# Mutating a minibinder against a bacterial MerR family transcriptional regulator

Target, a MerR family transcriptional regulator: MRTSDILKKLNIPRHKLYYLEQKGYIKPKRIPMGELEAREYSDEEFRKLELIWKYLQSGFKHKIAYEKAMEEMESPKLKLDPQPQKTGPTESKT

Starting binder: GEFEREALGILRRGDVDRTTARIFAEAVSILDQAPMSEAIYYRFMSRVISKIIEMERARTLRGKERVVREIVRLLERLRGEVREIAEAAAQ

The two are predicted to dock like this:
């Protein structure tokens, strides 16, 4: 996926995408094309960018948006049990 | 000029994020004045971003102001370079 595909799919402004790259939050593969350079985004980098952009649009600052994106990518519920729901009736201990 | 006064005014009110947004708006306005390849656009914009990060990292308001003034000079140089590209494209 190239820069133009990213811009079209996410409607993220170019300067915001390049800013994320220079801050180190997004690391596209740089492909030499003579004296020019293209950027290619893997599916994993695209998912990361999509999540960062979501959190930025929600009003989080760049570092926090990055941290939330990384947590969401690294914490799939694999599990044992999807969700323990119970907590309410017990309040017990206090 | 007007950009410098606006950017420094926002910065002095303590709003680094809006200062950055104002700098980006000026840079985008400059780079949109001429047709250029994505590679050239990135080269110009990355110089601006580098200075923005330097401004963000400065530990004092005076340090940030100094970098903003450096950004003003950078944008003036870019405006001249972009104007040359626009004039060449019109020939």
């Amino acid at each position: 996926m190239r820069t133009s595909d990213i811009l079209k799919k996410l409607n993220i402004p170019r300067h915001k995408l390049y800013y994320l790259e220079q801050k180190g939050y997004i690391k596209p593969k740089r492909i030499p094309m003579g004296e020019l350079e293209a950027r290619e985004y893997s599916d994993e980098e695209f998912r990361k960018l999509e999540l960062i952009w979501k959190y930025l649009q929600s009003g989080f600052k760049h570092k926090i948006a990055y941290e939330k994106a990384m947590e969401e990518m690294e914490s799939p519920k694999l599990k044992l049990d999807p969700q323990p729901q119970k907590t309410g009736p017990t309040e017990s201990k206090t | 000029g007007e950009f410098e006064r606006e950017a420094l005014g926002i910065l002095r009110r303590g709003d680094v994020d809006r200062t950055t947004a104002r700098i980006f708006a000026e840079a985008v306005s400059i780079l949109d004045q001429a047709p250029m390849s994505e590679a050239i656009y990135y080269r110009f914009m990355s110089r601006v971003i580098s200075k923005i990060i330097e401004m963000e990292r400065a530990r004092t308001l005076r340090g940030k102001e100094r970098v903003v003034r450096e950004i003003v000079r950078l944008l003036e140089r870019l405006r001249g370079e972009v104007r040359e590209i626009a004039e060449a494209a019109a020939q």

All structures and changes in binding described here were predicted by a computational model, and none was measured.

## 1. I49L

The binder mutation I49L was predicted to be harmful. I49, on helix 3, lay against the target's Y18, Y19 and Q22, and with leucine there the binder could not be placed reliably. The two side chains are alike in size and hydrophobicity, so isoleucine's branching may have suited this surface better. The starting binder remained the working design.

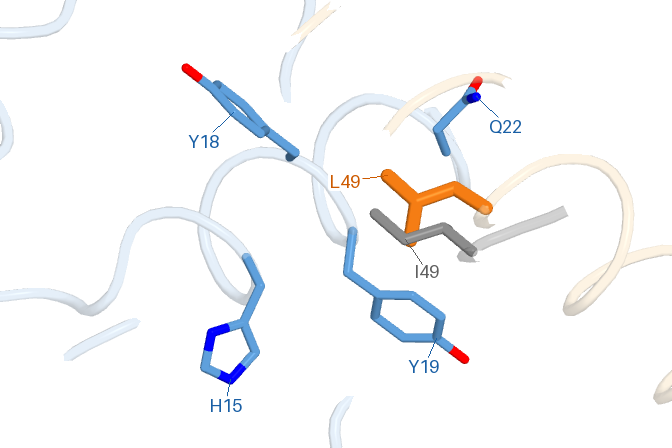
I49L beside target H15, Y18, Y19 and Q22, with the old side chain gray, the new one orange and target residues blue. These views use one predicted model apiece and draw its polar contacts as dashes; the description keeps to bonds found in a majority of the models.

## 2. F24Q/A39K/I53D

F24Q/A39K/I53D underperformed badly in silico. F24, on helix 2, had rested on target H15 and Y19, while on helix 3, A39 met target L36 and I53 met target Q22 and K23. The variant had no dependable binding mode. Making these nonpolar positions polar or charged probably weakened the packing, but no single mutation could be blamed.

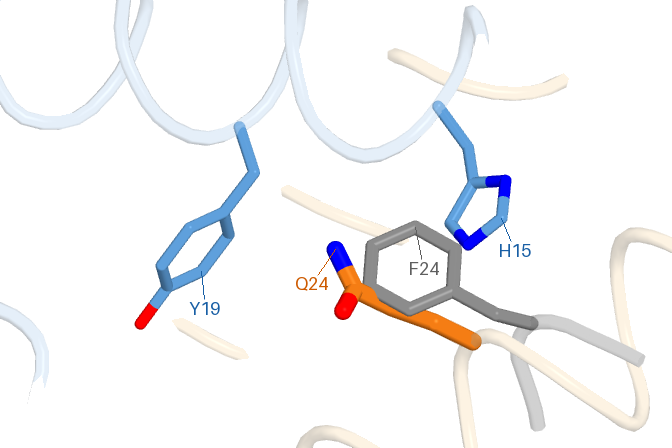
F24Q beside target H15 and Y19.

## 3. I53Q

On its own, I53Q was predicted to be very harmful. Isoleucine had covered target Q22 and K23, whereas glutamine left the arrangement of the complex uncertain. Those target residues have polar tips but hydrocarbon stems, which may explain the preference for a hydrophobic partner.

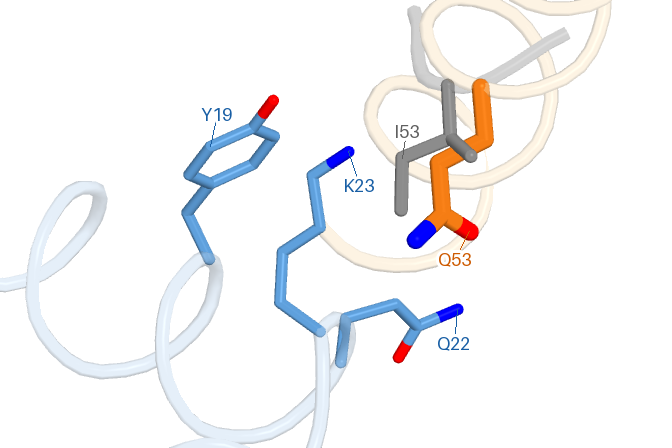
I53Q with target Y19, Q22 and K23.

## 4. F24H/S50N/E56Y

The variant F24H/S50N/E56Y greatly underperformed the working design in silico. Besides altering the ring at position 24, it changed S50, which only grazed target Q22, and E56, which hydrogen-bonded to target Y19 and formed a salt bridge with target K23 from helix 3. No convincing complex emerged. Tyrosine cannot supply that salt bridge, one plausible cause among several.

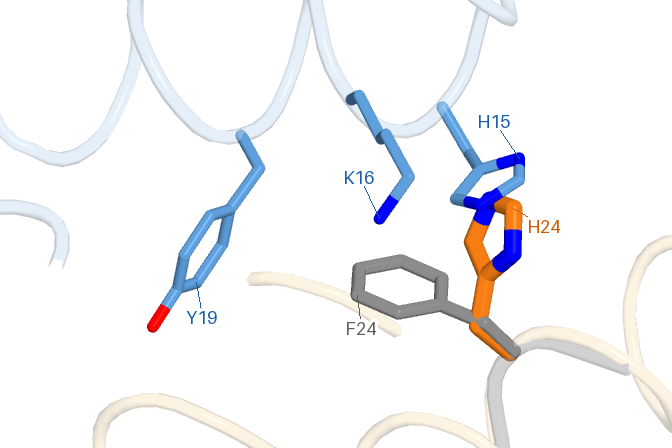
F24H laid onto the earlier design's pose, near target H15, K16 and Y19.

## 5. F24W

Enlarging the aromatic side chain with F24W was predicted to be harmful. Tryptophan still sat against target H15 and Y19, and binder I53 gained contact with target Y19, but binder E56 lost its salt bridge to target K23. The bulkier ring may have shifted the binder enough to disturb that pair.

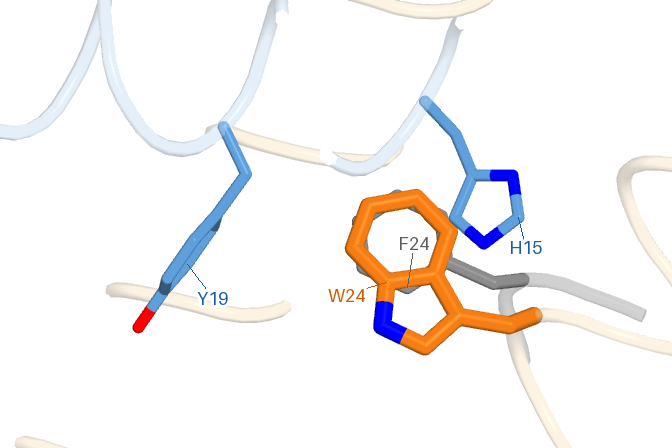
F24W beside target H15 and Y19.

## 6. F24L/Y42L/E56V

F24L/Y42L/E56V underperformed by a wide margin in silico, and its position on the target was unresolved. Y42, on helix 3, had leaned on target Y18 and R39 and hydrogen-bonded to the latter. Leucine cannot make that bond, nor can valine reproduce the polar contacts of E56, although the separate costs were unknown.

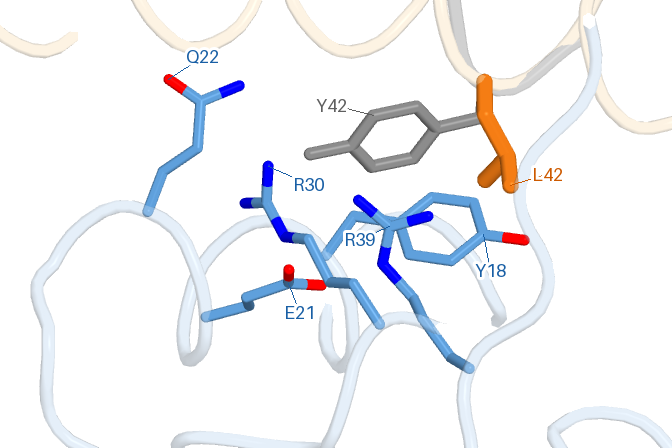
Y42L laid onto the earlier design's pose, near target Y18, E21 and R39.

## 7. Y42R

Y42R was predicted to be helpful. Arginine kept the packing against target Y18 and R39 and added a salt bridge to target E21 and a hydrogen bond to target T3. Elsewhere, binder S46 gained a hydrogen bond to target Q22, while A39 drew away from target L36.

Arginine's long stem can pack much as a ring does while its charged tip reaches an acidic partner. Here that apparently outweighed the nearby positive charge of target R39. The variant became the working design.

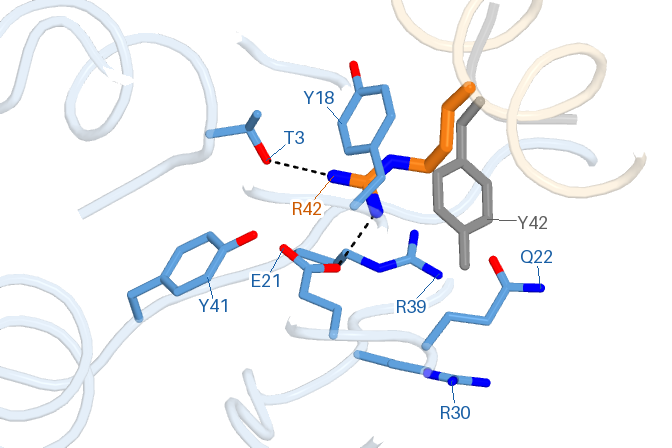
Y42R among target T3, Y18, E21 and R39.

## 8. R42K/I49H/I53N

In silico, R42K/I49H/I53N underperformed severely and gave no trustworthy complex. Lysine preserved the charge at position 42, though not arginine's hydrogen-bonding geometry. The other mutations put polar groups where isoleucines had covered target Y18, Y19, Q22 and K23. Both isoleucines had already been sensitive to replacement, so the result said little about lysine itself.

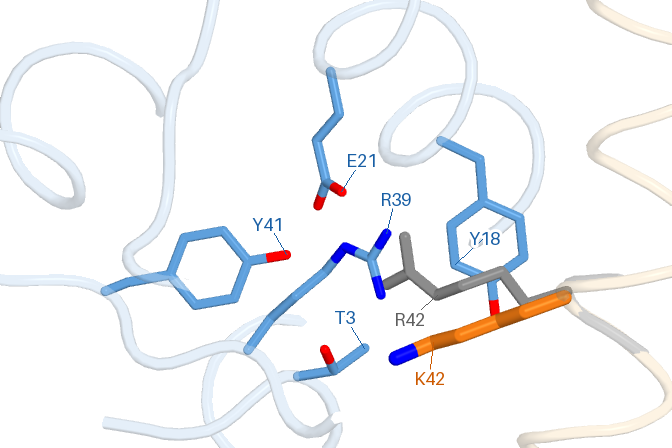
R42K laid onto the earlier design's pose, near target T3, Y18, E21 and R39.

## 9. Y41E

The helix 3 mutation Y41E was predicted to be harmful. Like tyrosine, glutamate lay against target R14 and Y18, and it added a salt bridge to R14 and a hydrogen bond to Y18. However, binder E38 lost those same interactions and contacted target T3 instead. The new acid seemed merely to take over its neighbor's partners, at the price of a broad aromatic surface.

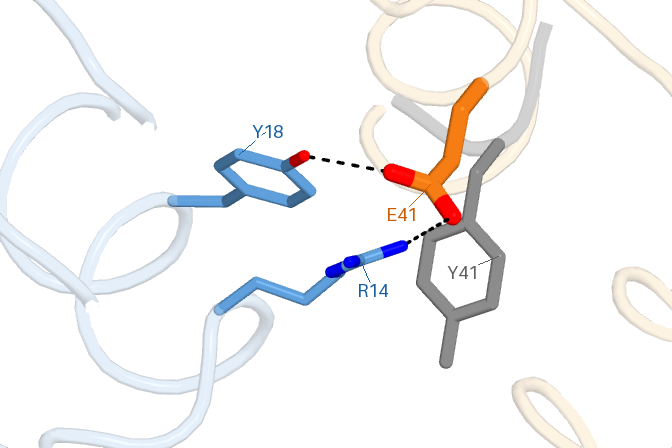
Y41E beside target R14 and Y18.

## 10. D32N/R42Y/F44L

D32N/R42Y/F44L underperformed the working design in silico. D32, on helix 2, had only brushed target R14, and neither N32 nor either residue at position 44 made lasting contact. Restoring Y42 gave up the salt bridge to target E21. Although binder A39 regained target L36, M45 lost its packing against target Y18, and S46 and S50 lost hydrogen bonds to target Q22. Given variant 7, the reversion was the likeliest cause.

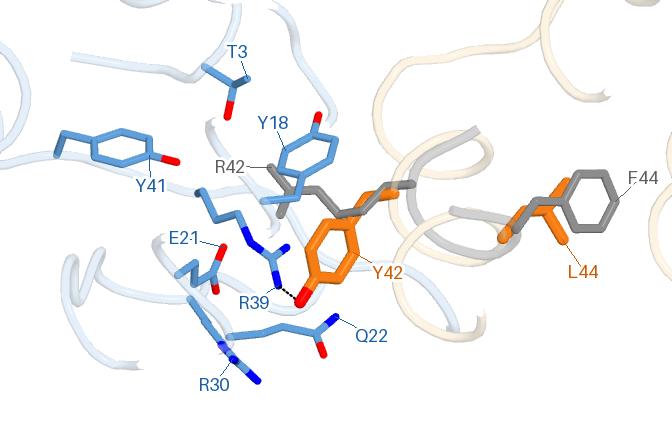
R42Y and F44L, with target Y18, E21, Q22 and R39.

## 11. E56M

The single mutation E56M was predicted to be very harmful, and left the binding mode in doubt. Methionine has roughly glutamate's reach but lacks its carboxylate. This suggested that the hydrogen bond to target Y19 and the salt bridge to target K23 mattered more than filling the space.

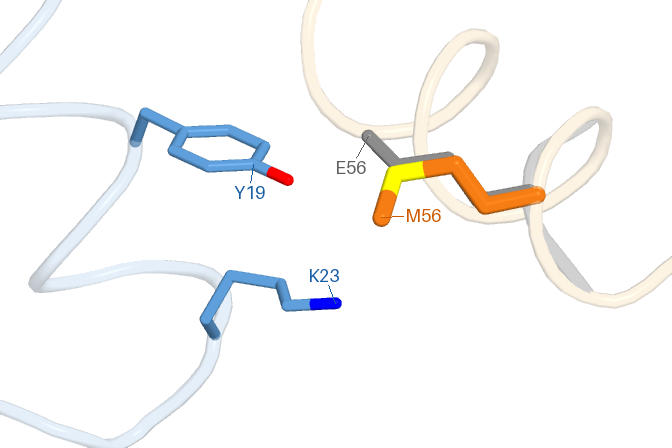
E56M laid onto the earlier design's pose, near target Y19 and K23.

## 12. A39N/S46I/I53V

A39N/S46I/I53V underperformed heavily in silico. N39 settled against target L36, and binder D17 against target K61. However, I46 lacked serine's hydrogen bonds to target Q22, binder S50 lost its own, and the shorter V53 scarcely reached target K23. The loosening around Q22 and K23 probably explained the decline, though S46I and I53V could not be separated.

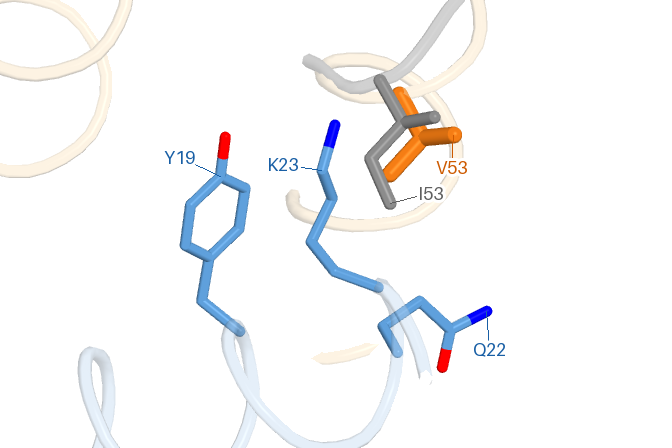
I53V with target Y19, Q22 and K23.

## 13. I53Q

I53Q, now made in the design carrying R42, was again predicted to be very harmful. Without isoleucine against target Q22 and K23, the binder had no reliable placement. The added salt bridge at position 42 evidently could not compensate.

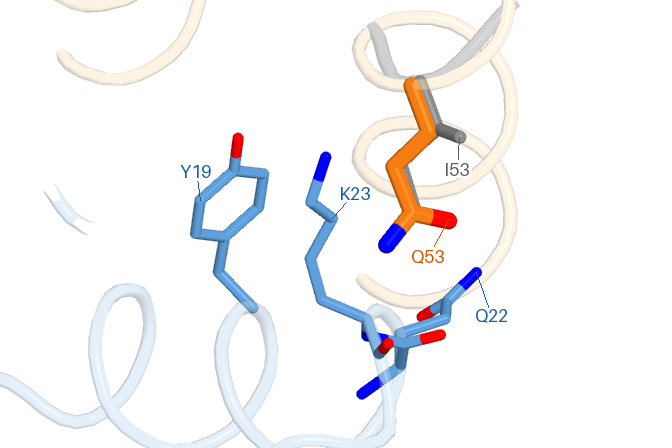
I53Q laid onto the earlier design's pose, near target Y19, Q22 and K23.

## 14. A39G

A39G was predicted to be harmless but brought no gain, and it was not kept. In the working design, alanine only skimmed target L36, and glycine made no persistent contact. The methyl group therefore seemed to contribute little at this edge of the interface.

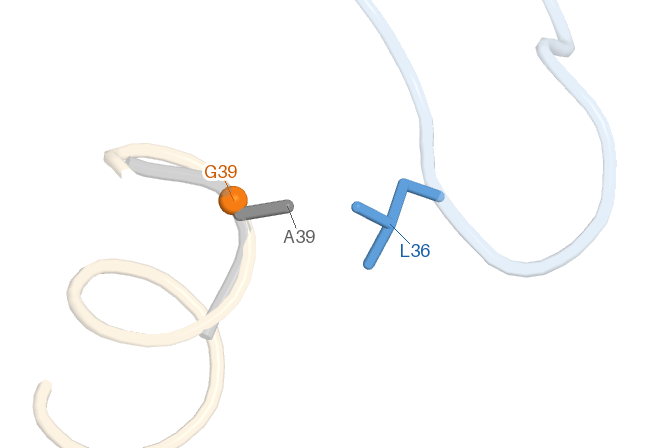
A39G beside target L36.

## 15. A39W/M45T/I49H

The combination A39W/M45T/I49H underperformed sharply in silico, yielding no well-defined complex. M45, on helix 3, had lain across target H15 and Y18, one turn from I49. Shorter threonine and more polar histidine plausibly broke up this hydrophobic strip, although the bulky W39 may also have interfered.

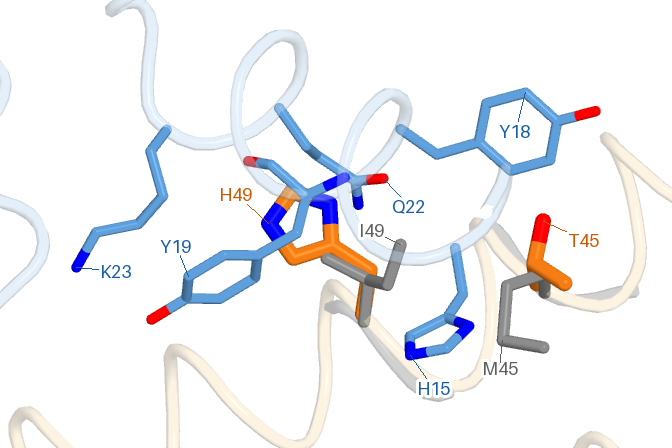
I49H and M45T laid onto the earlier design's pose, near target H15, Y18, Y19 and Q22.

## 16. A21D/F24L/E38D

A21D/F24L/E38D outperformed the working design in silico. On helix 2, A21 had made no stable contact, whereas D21 formed a salt bridge with target K16, and L24 preserved the packing against target H15 and Y19. On helix 3, D38 kept the salt bridge to target R14 but lost the hydrogen bond to target Y18. Binder D17 exchanged its salt bridge with target K61 for packing there and hydrogen bonds to target H62.

The new charge pair at position 21 was an attractive explanation, but no variant isolated it. F24L had also appeared in variant 6, showing that a poor combination need not rule out each of its members. All three mutations were carried forward.

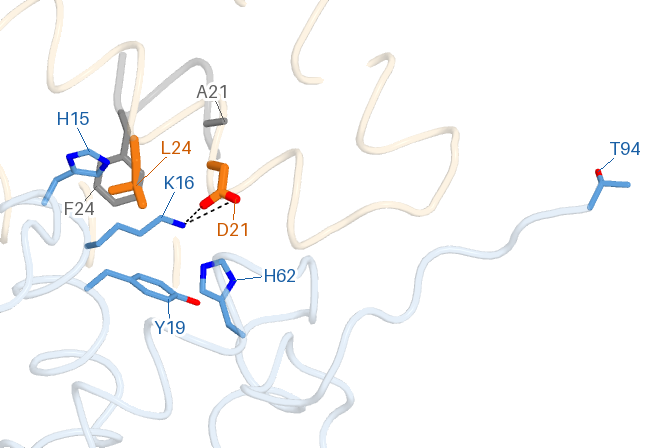
F24L and A21D with target H15, K16, Y19 and H62.

## 17. L78I

L78I was predicted to be harmless, performing about as well as the working design, and was not adopted. Neither side chain at this helix 4 position engaged the target, consistent with a conservative swap outside the interface.

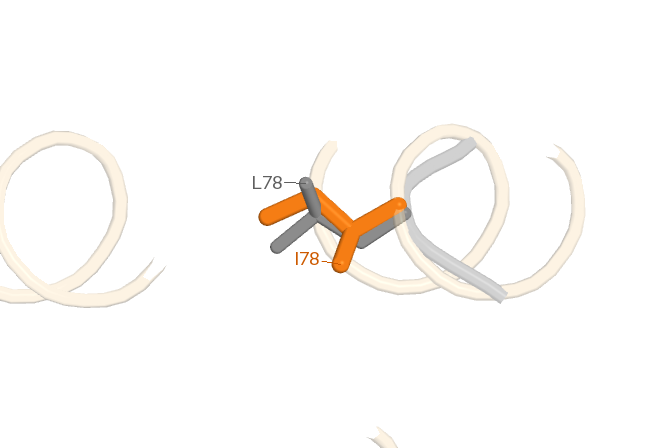
L78I, with no target residue close enough to be drawn.

## The resulting design

The best design carried A21D/F24L/E38D/Y42R. It far outperformed the starting binder in silico, and its interface was predicted with confidence.

Final binder: GEFEREALGILRRGDVDRTTDRILAEAVSILDQAPMSDAIYRRFMSRVISKIIEMERARTLRGKERVVREIVRLLERLRGEVREIAEAAAQ

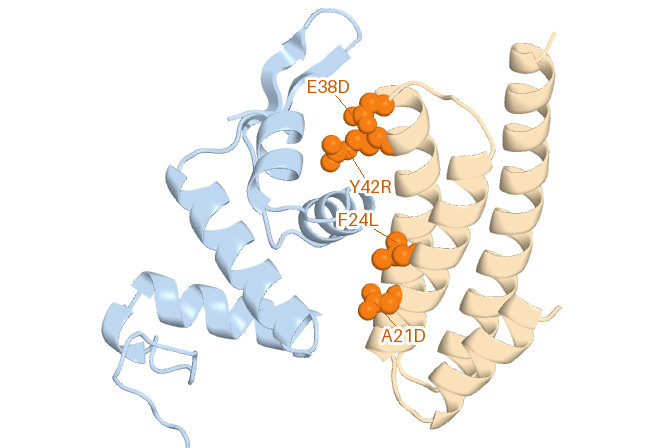
The final complex, with the target pale blue, the binder pale orange and side chains that differ from the start as orange spheres.

## What the predictions favored

The predictions favored a closely fitted, largely hydrophobic binder surface over the target's helical stretch from R14 to K23. Binder L24 and V28 supplied it from helix 2, and Y41, M45, I49 and I53 from helix 3. Isoleucine was preferred over leucine at 49 and strongly over glutamine at 53. Position 24 accommodated phenylalanine or, in the final combination, leucine.

Around that surface, the favored binder side chains complemented the target's charges: arginine at 42 for target E21, glutamate at 56 for target K23, and acids at 21 and 38 for target K16 and R14. Serines at 46 and 50 hydrogen-bonded to target Q22, and D17 to target H62. Of these polar positions, only 42 and 56 were tested alone.

The predictions argued against tryptophan at 24, polar replacements in the hydrophobic strip, removing the carboxylate at 56, and trading the ring of binder Y41 for an acid that duplicated a neighbor's contacts. Small changes at binder positions 39 and 78 offered no predicted benefit.